A proline in a loop of the target offered its nonpolar ring as a resting place for a designed helix. The target was a DUF3224 domain-containing protein from Microbispora, possibly a single domain of it, and the binder was an 83-residue helical minibinder. Nothing was tested at the bench: all structures and effects on binding were computed.

Target sequence: MKPFSIKAGSRFYNAPKMLNPEQTNPLPSGMILRNSIVSFRRTVPSFRTREIQRNSRRGRFPMGKTATGTMKWEPWQPQPYAVQDSGPVLSRGTVVNHYTGDLVATGALECLVLTEADGTSPFQGLERVTGSLDGRQGSFVFRLDGVVRPGTAEATLTVVPGSGTGDLKGLRGEARYTSGNVGPDGHAEFTFEYELD

Starting binder sequence: SDEEERDAELGREYGKAAQEYLRAMAKLNESNDEEGDKKDLKKAEKVLKKLAKIIEKFPDSGAVAYIEEQLKQIAEAVEKVLA

In silico complex, binder last:
């Protein structure tokens, strides 16, 4: 088991207590993480502020591209671990995401989530995205860092350098989301600014 | 505002109950034959169902909609586990 990847064996890690199929998929997605946070269409002021703050770095992406679209997630269950009698609860999330729009892809996300007593859930994770970005076929890895609150979500997703494959080799970029629509329709909108070497 | 205060309080009530639910689920995952662990899960579910009834009376907001969906998903999951 790699130190960074807390997962183990079968599905993502396989403790004996998790052999029960109901316990590997007993809860619909979003019980704690209403969804994996992947939307960047909500106008997080910081995203618009980031564009303003891109002084000479805007020149860094003069030929960069902006991809937009929608992501939906499959139902998933948080898997609590290292549980204490009180305090915030730590969980693992295994989530399958489906991207449409300029990115047509499937994402396999593994994340760590902390459920706080006020309903806030900070999280981080790695997502293998496989499919087509603006017509280029391949895969890459997002590193996710964000937070879900009742009714809203925000995150930064960064392409892990060197993770691109196929026609996405050399992919670099950052995606962001803030969702004010994490309700029952279970979807998110994203904006992904990227460049290919 | 009154709506923001309401939503924050609902978030706290949901967060605490969700923590208790997750603790109960963790215990059950460690010992599937323990009836005491199912009892803890039922307690957490009872609190969440009460919250679901209360929240039905509130105007929709992003927080209300999120919490309602979470509570629905938890109820379905608990039904499967206790079936």
């Amino acid at each position: 088991m790699k130190p960074f990847s807390i997962k183990a064996g079968s599905r993502f890690y396989n403790a004996p207590k998790m052999l029960n199929p109901e316990q590997t998929n007993p809860l619909p997605s979003g019980m704690i993480l209403r969804n994996s946070i992947v939307s960047f269409r909500r106008t997080v002021p910081s995203f618009r502020t980031r564009e303003i703050q891109r002084n000479s770095r805007r020149g860094r992406f003069p030929m960069g591209k902006t991809a937009t679209g929608t992501m939906k997630w499959e139902p998933w269950q948080p898997q609590p671990y290292a549980v204490q009698d009180s305090g915030p609860v730590l969980s693992r999330g295994t989530v399958v995401n489906h991207y449409t729009g300029d990115l047509v892809a499937t994402g396999a996300l593994e994340c760590l989530v902390l459920t706080e007593a006020d309903g806030t859930s900070p999280f981080q994770g790695l997502e293998r995205v496989t499919g087509s970005l603006d017509g280029r076929q391949g895969s890459f890895v997002f590193r996710l860092d964000g937070v879900v609150r009742p009714g809203t979500a925000e995150a930064t997703l960064t392409v892990v350098p060197g993770s691109g494959t196929g026609d996405l080799k050399g992919l670099r970029g950052e995606a962001r989301y803030t969702s004010g629509n994490v309700g029952p329709d279970g979807h998110a909108e994203f904006t992904f600014e990227y460049e290919l070497d | 505002s009154d709506e923001e205060e309401r939503d924050a309080e609902l978030g706290r009530e949901y967060g605490k109950a969700a923590q208790e639910y997750l603790r109960a689920m963790a215990k059950l995952n460690e010992s599937n034959d323990e009836e005491g662990d199912k009892k803890d899960l039922k307690k957490a579910e009872k609190v969440l169902k009460k919250l679901a009834k209360i929240i039905e009376k509130f105007p929709d907001s992003g927080a209300v909609a999120y919490i309602e969906e979470q509570l629905k998903q938890i109820a379905e999951a608990v039904e499967k586990v206790l079936a």

In the starting model, the binder's first helix ran from the target's Gly119, past Thr115 and Val89, to the loop holding Pro80 and Asp85. Its third helix leaned on that proline, the target's Pro150. Each design mutated the binder and was compared with the baseline, the best design up to that point.

Once L28W+G62A+A63V was in the sequence, predicted affinity was higher. In a binder loop, Gly62 had only grazed the target's Gly151, whereas the added methyl of Ala62 rested against it. Val63 lay on the target's Pro150, as alanine had, and position 28 in the first helix had no lasting contact as leucine or tryptophan. The pose shifted, as it would in every design, and no single mutation could be credited. This became the baseline.

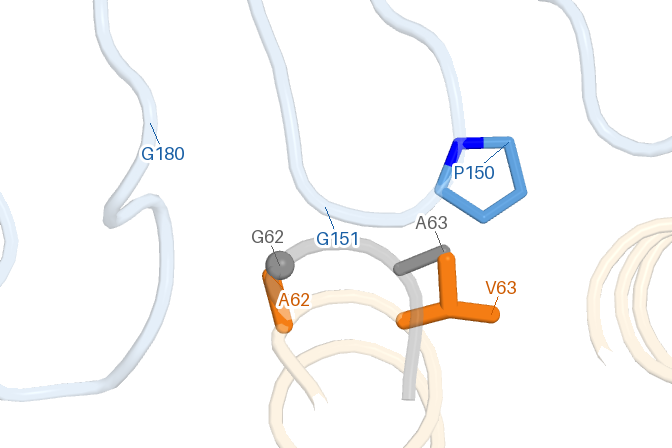
A63V and G62A near the target's Pro150, Gly151 and Gly180, with old side chains gray, new ones orange and target residues blue. In every panel, a dashed line is a polar contact in that particular model; the description keeps to bonds found in a majority of the models.

Benchmarked against that baseline, the M25Q+D40F variant ranked higher for predicted binding. Met25 in the first helix had made no stable contact, but Gln25 lay against the target's Pro80, while position 40 in the second helix stayed unengaged. The binder's Gly11 recovered a backbone hydrogen bond to the target's Gly119 that the starting design had made, and its Tyr14 and Leu48 reached the target's Pro150 and Phe4, respectively. Losses included the binder's Val63 packing on Pro150. The gain may have come from this resettling as much as from either side chain. Both mutations were carried forward.

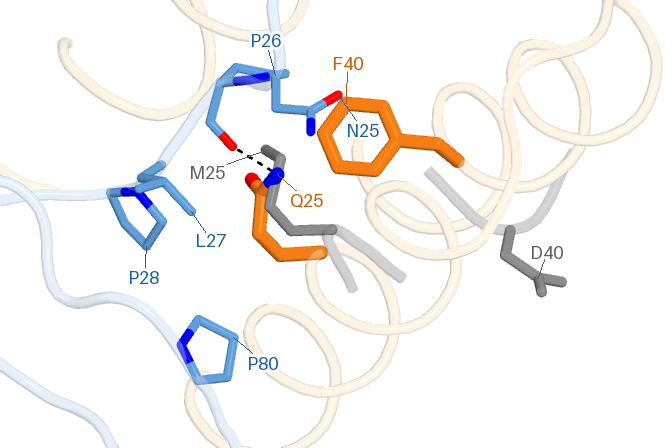
M25Q and D40F with the target's Asn25 to Pro28 and Pro80, the old binder overlaid on the new pose.

K72L+A83V was expected to leave binding about as it was. Position 72 in the third helix held no steady contact before or after, and the binder's terminal residue lost its faint brush with the target's Leu19 to Glu22. The added hydrophobic groups apparently had nothing to bury against, and the baseline stood.

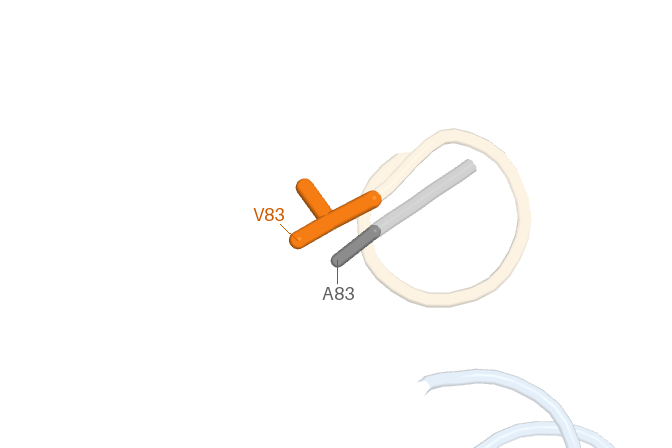
A83V with the old binder overlaid on the new pose and no target residue close enough to draw.

G11K+Q19R+L48F in the binder was expected to lower affinity sharply. Lys11 touched the target's Asp118 but lacked glycine's backbone hydrogen bond to Gly119. Arg19 still lay across the target's Val89 and Thr115, but traded glutamine's hydrogen bond to the Thr115 backbone for bonds to the Glu116 and Ala117 backbones. Phe48 kept the target's Phe4 and lost Ile6. Larger residues at the closely fitted positions 11 and 19 plausibly disturbed the first helix, though their effects could not be separated. The design was dropped.

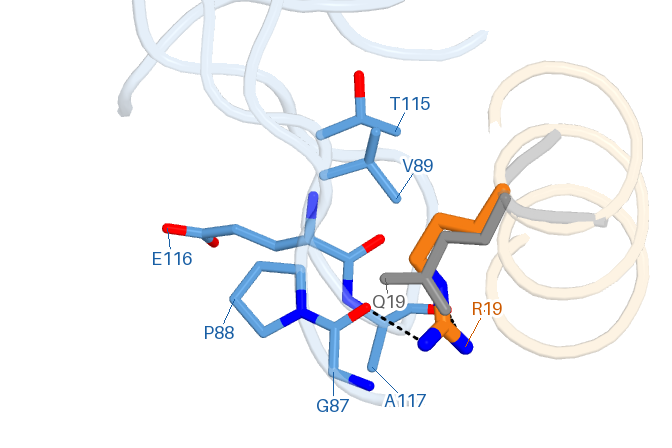
Q19R among the target's Gly87, Pro88, Val89, Thr115, Glu116 and Ala117.

Against the baseline, N29D+A65K+A83E was predicted to leave binding essentially unchanged. Asp29 touched the target's Ala8 where asparagine had been free, position 65 still only skimmed the target, and Glu83 made no lasting contact. The binder's Gln25 and Trp28 picked up the target's Phe12, while its Leu48 left Phe4 and Ile6. One set of peripheral contacts seemed to replace another, and the mutations were not kept.

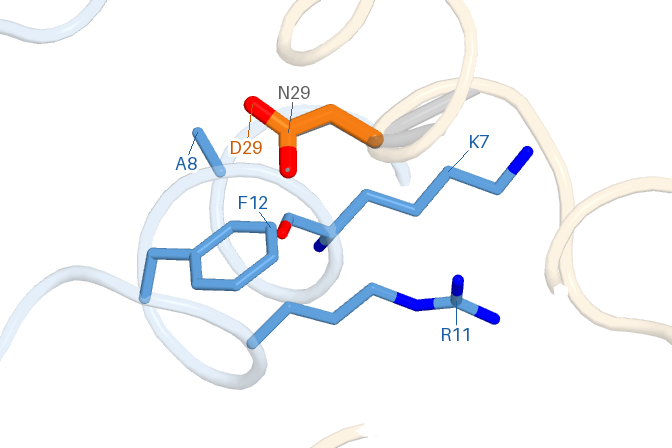
N29D beside the target's Lys7, Ala8, Arg11 and Phe12, the old binder overlaid on the new pose.

With E45D in the sequence, predicted affinity stayed about level. Glu45 in the second helix had leaned on the target's Phe4, which the shorter aspartate did not reach. The binder's Leu48 also let go of Phe4 and Ile6, suggesting that this patch contributed little. The baseline was retained.

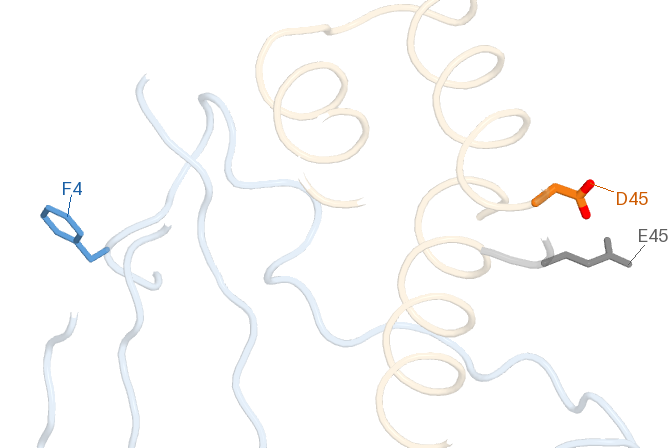
E45D next to the target's Phe4.

Compared with the baseline, the R23M variant ranked lower for predicted binding. Arg23 in the first helix had hydrogen-bonded to the backbone of the target's loop from Gln84 to Gly87. Methionine still made contact there, with Val83, Asp85 and Val89, but its side chain cannot donate hydrogen bonds to backbone carbonyls. Nonpolar contact apparently could not replace that polar network, so arginine stayed.

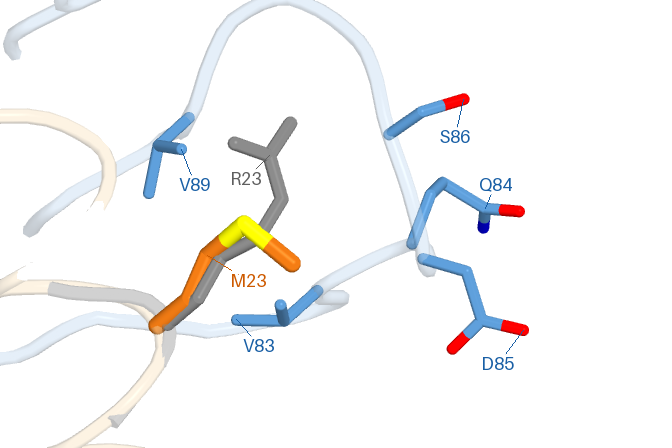
R23M with the target's Val83 to Ser86 and Val89, the old binder overlaid on the new pose.

A83E, this time alone, was expected to make little difference to binding. Glutamate gave up alanine's glancing contact with the target's Leu19 to Glu22, as might suit a charged residue at an exposed chain end. It was not adopted.

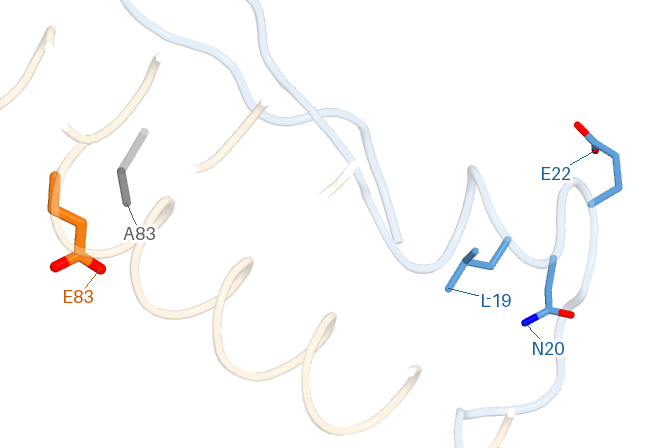
A83E near the target's Leu19, Asn20 and Glu22.

G11M+A62Q+Q73V was expected to lower the binder's affinity. Met11 preserved the backbone hydrogen bond to the target's Gly119 and added contact with Arg149 and Pro150. Gln62 lost alanine's light touch around the target's Gly151, and Val73 in the third helix could not make glutamine's hydrogen bond to the backbone of the target's Ser29. Crowding at position 11 or the missing polar contact could have been responsible, and all three mutations were discarded.

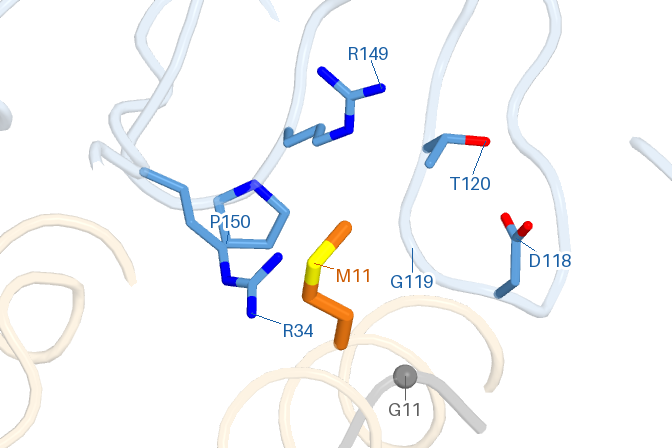
G11M among the target's Arg34, Asp118, Gly119, Thr120, Arg149 and Pro150.

Relative to the baseline, R23T+E68F+A77I was predicted to give a poorer binder. The short Thr23 merely brushed the target's Gln84 and Val89, without arginine's hydrogen bonds to the loop. Phe68 and Ile77 in the third helix found no stable partner. New polar contacts, including a salt bridge from the binder's Lys27 to the target's Asp85, did not rescue the design. In view of R23M, losing arginine was the likeliest cause, and the baseline held.

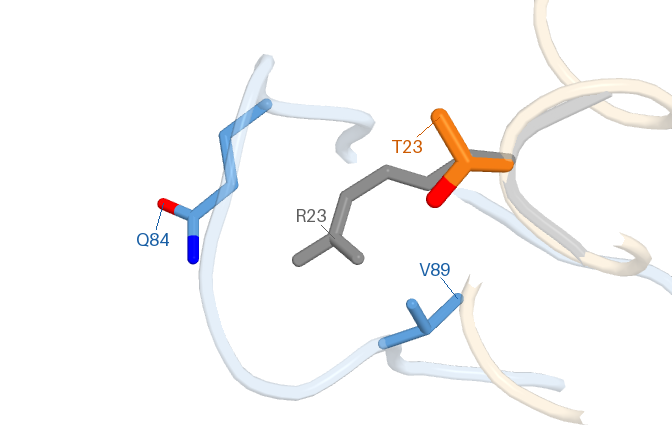
R23T with the target's Gln84 and Val89, the old binder overlaid on the new pose.

Once E45K+A62V was introduced, modelled affinity was much the same. Lys45 lost glutamate's contact with the target's Phe4, while Val62 sat more firmly on the target's Gly151 than alanine had. Since E45D had been neutral too, position 62 seemed able to take a small branched residue without profiting from it. Neither mutation was kept.

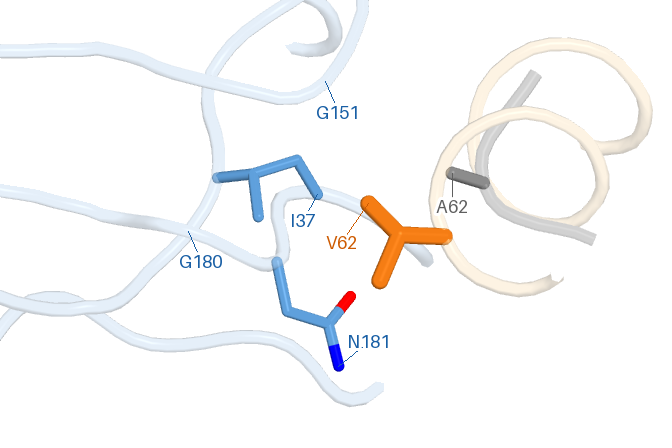
A62V near the target's Ile37, Gly151, Gly180 and Asn181.

Benchmarked against the baseline, the K49I+A83R variant ranked about equally for predicted binding. Lys49 in the second helix had lain against the target's Ile6, but neither Ile49 nor Arg83 held a contact. The binder's Leu48 again left the target's Phe4 and Ile6 at no evident cost. The baseline remained in place.

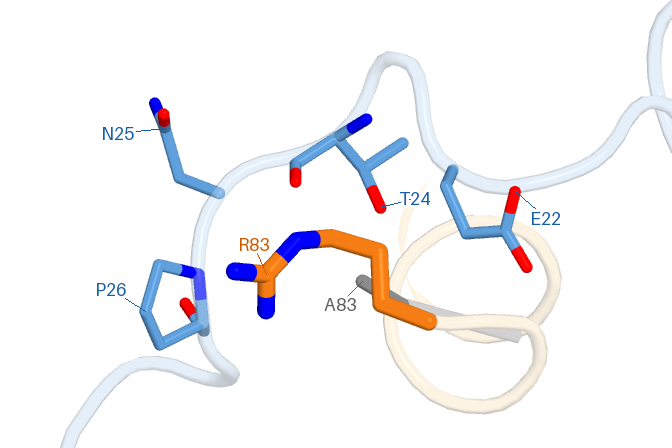
A83R with the target's Glu22, Thr24, Asn25 and Pro26, the old binder overlaid on the new pose.

A62S was expected to leave binding roughly as it was. Like alanine, serine only skimmed the target's Gly151 and Gly180, and its hydroxyl gained no hydrogen bond to the target. Alanine was retained.

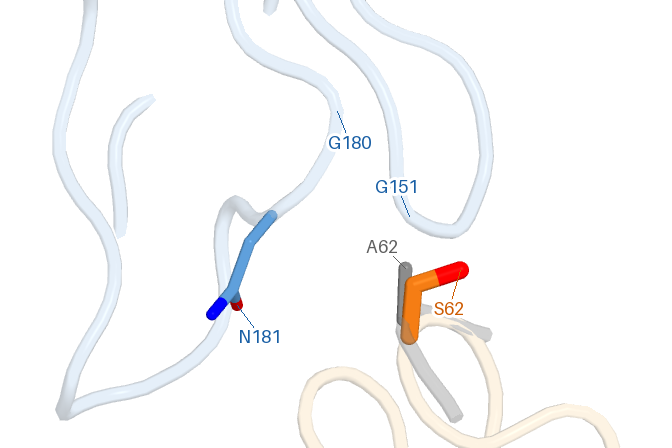
A62S beside the target's Gly151, Gly180 and Asn181.

I55P in the binder was expected to leave affinity largely intact. Ile55 in the second helix had grazed the target's Ala8 and Gly9, and proline made no steady contact, while the binder's Trp28 reached the target's Arg11. Proline usually strains a helix, and the contacts did not explain why it was tolerated here. It was not carried forward.

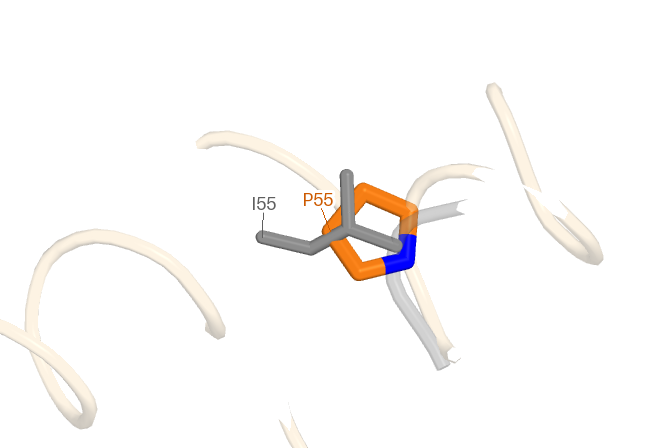
I55P with the old binder overlaid on the new pose and no target residue near enough to draw.

Against the baseline, V63A was predicted to give a better binder. Val63 in the third helix had by now only a marginal contact with the target's Pro150, whereas the restored alanine sat on the ring. The smaller side chain, which also suits a helix better than branched valine does, probably let the surfaces meet more closely. The first design may thus have improved despite its valine. This became the baseline.

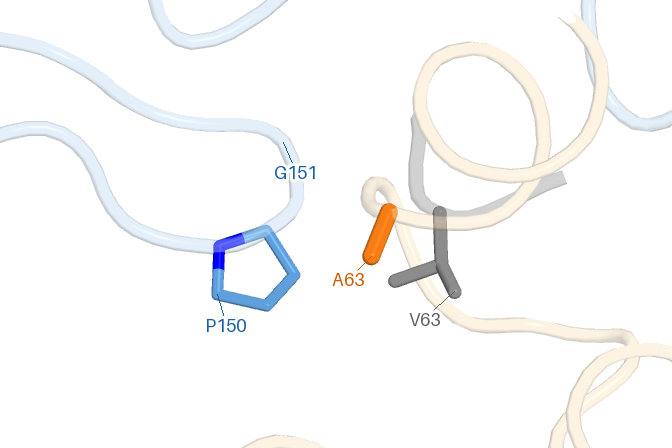
V63A against the target's Pro150 and Gly151, the old binder overlaid on the new pose.

With G11L in the sequence, predicted affinity was far lower. Leucine kept the backbone hydrogen bond to the target's Gly119 and touched Arg149 and Pro150, but the binder's Leu10 lost its own contact with Pro150. This lone mutation suggested that a bulky side chain disrupts the helix's close approach even when the hydrogen bond survives, consistent with the lysine and methionine designs. Glycine stayed.

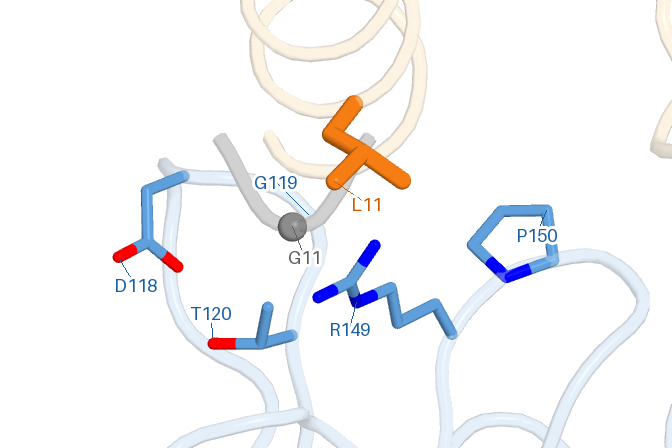
G11L among the target's Asp118, Gly119, Thr120, Arg149 and Pro150.

The best design overall was the V63A baseline, which differed from the start by M25Q+L28W+D40F+G62A. It ranked far above the starting binder for predicted binding, and its interface was modelled with confidence.

Final binder sequence: SDEEERDAELGREYGKAAQEYLRAQAKWNESNDEEGDKKFLKKAEKVLKKLAKIIEKFPDSAAVAYIEEQLKQIAEAVEKVLA

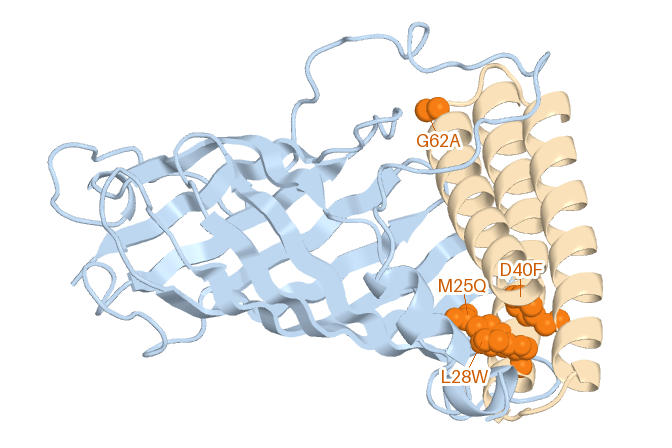
The whole final complex, with the target pale blue, the binder pale orange and side chains that differ from the start as orange spheres.

For this target, the predictions favored small residues where the binder came closest: Gly11, bonded backbone to backbone with the target's Gly119, and Ala63 on the target's Pro150, a ring also covered by the binder's Leu10, Tyr14 and Tyr66. They favored a long hydrogen-bond donor, Arg23, for the backbone of the target's Gln84 to Gly87. The binder's Gln19 and Leu22 covered the target's Val89 and Thr115, and its Gln25 and Ala26 met Pro80, though none of these was tested alone. Binder position 62 accepted alanine, serine or valine, while changes at 45, 49 and 83 mattered little. The predictions argued against bulk at position 11, valine at 63, and side chains at 23 that cannot bond to the loop, and they showed no reward for hydrophobic additions that never reached the target in the designs carrying Leu72, Val83 or Ile49.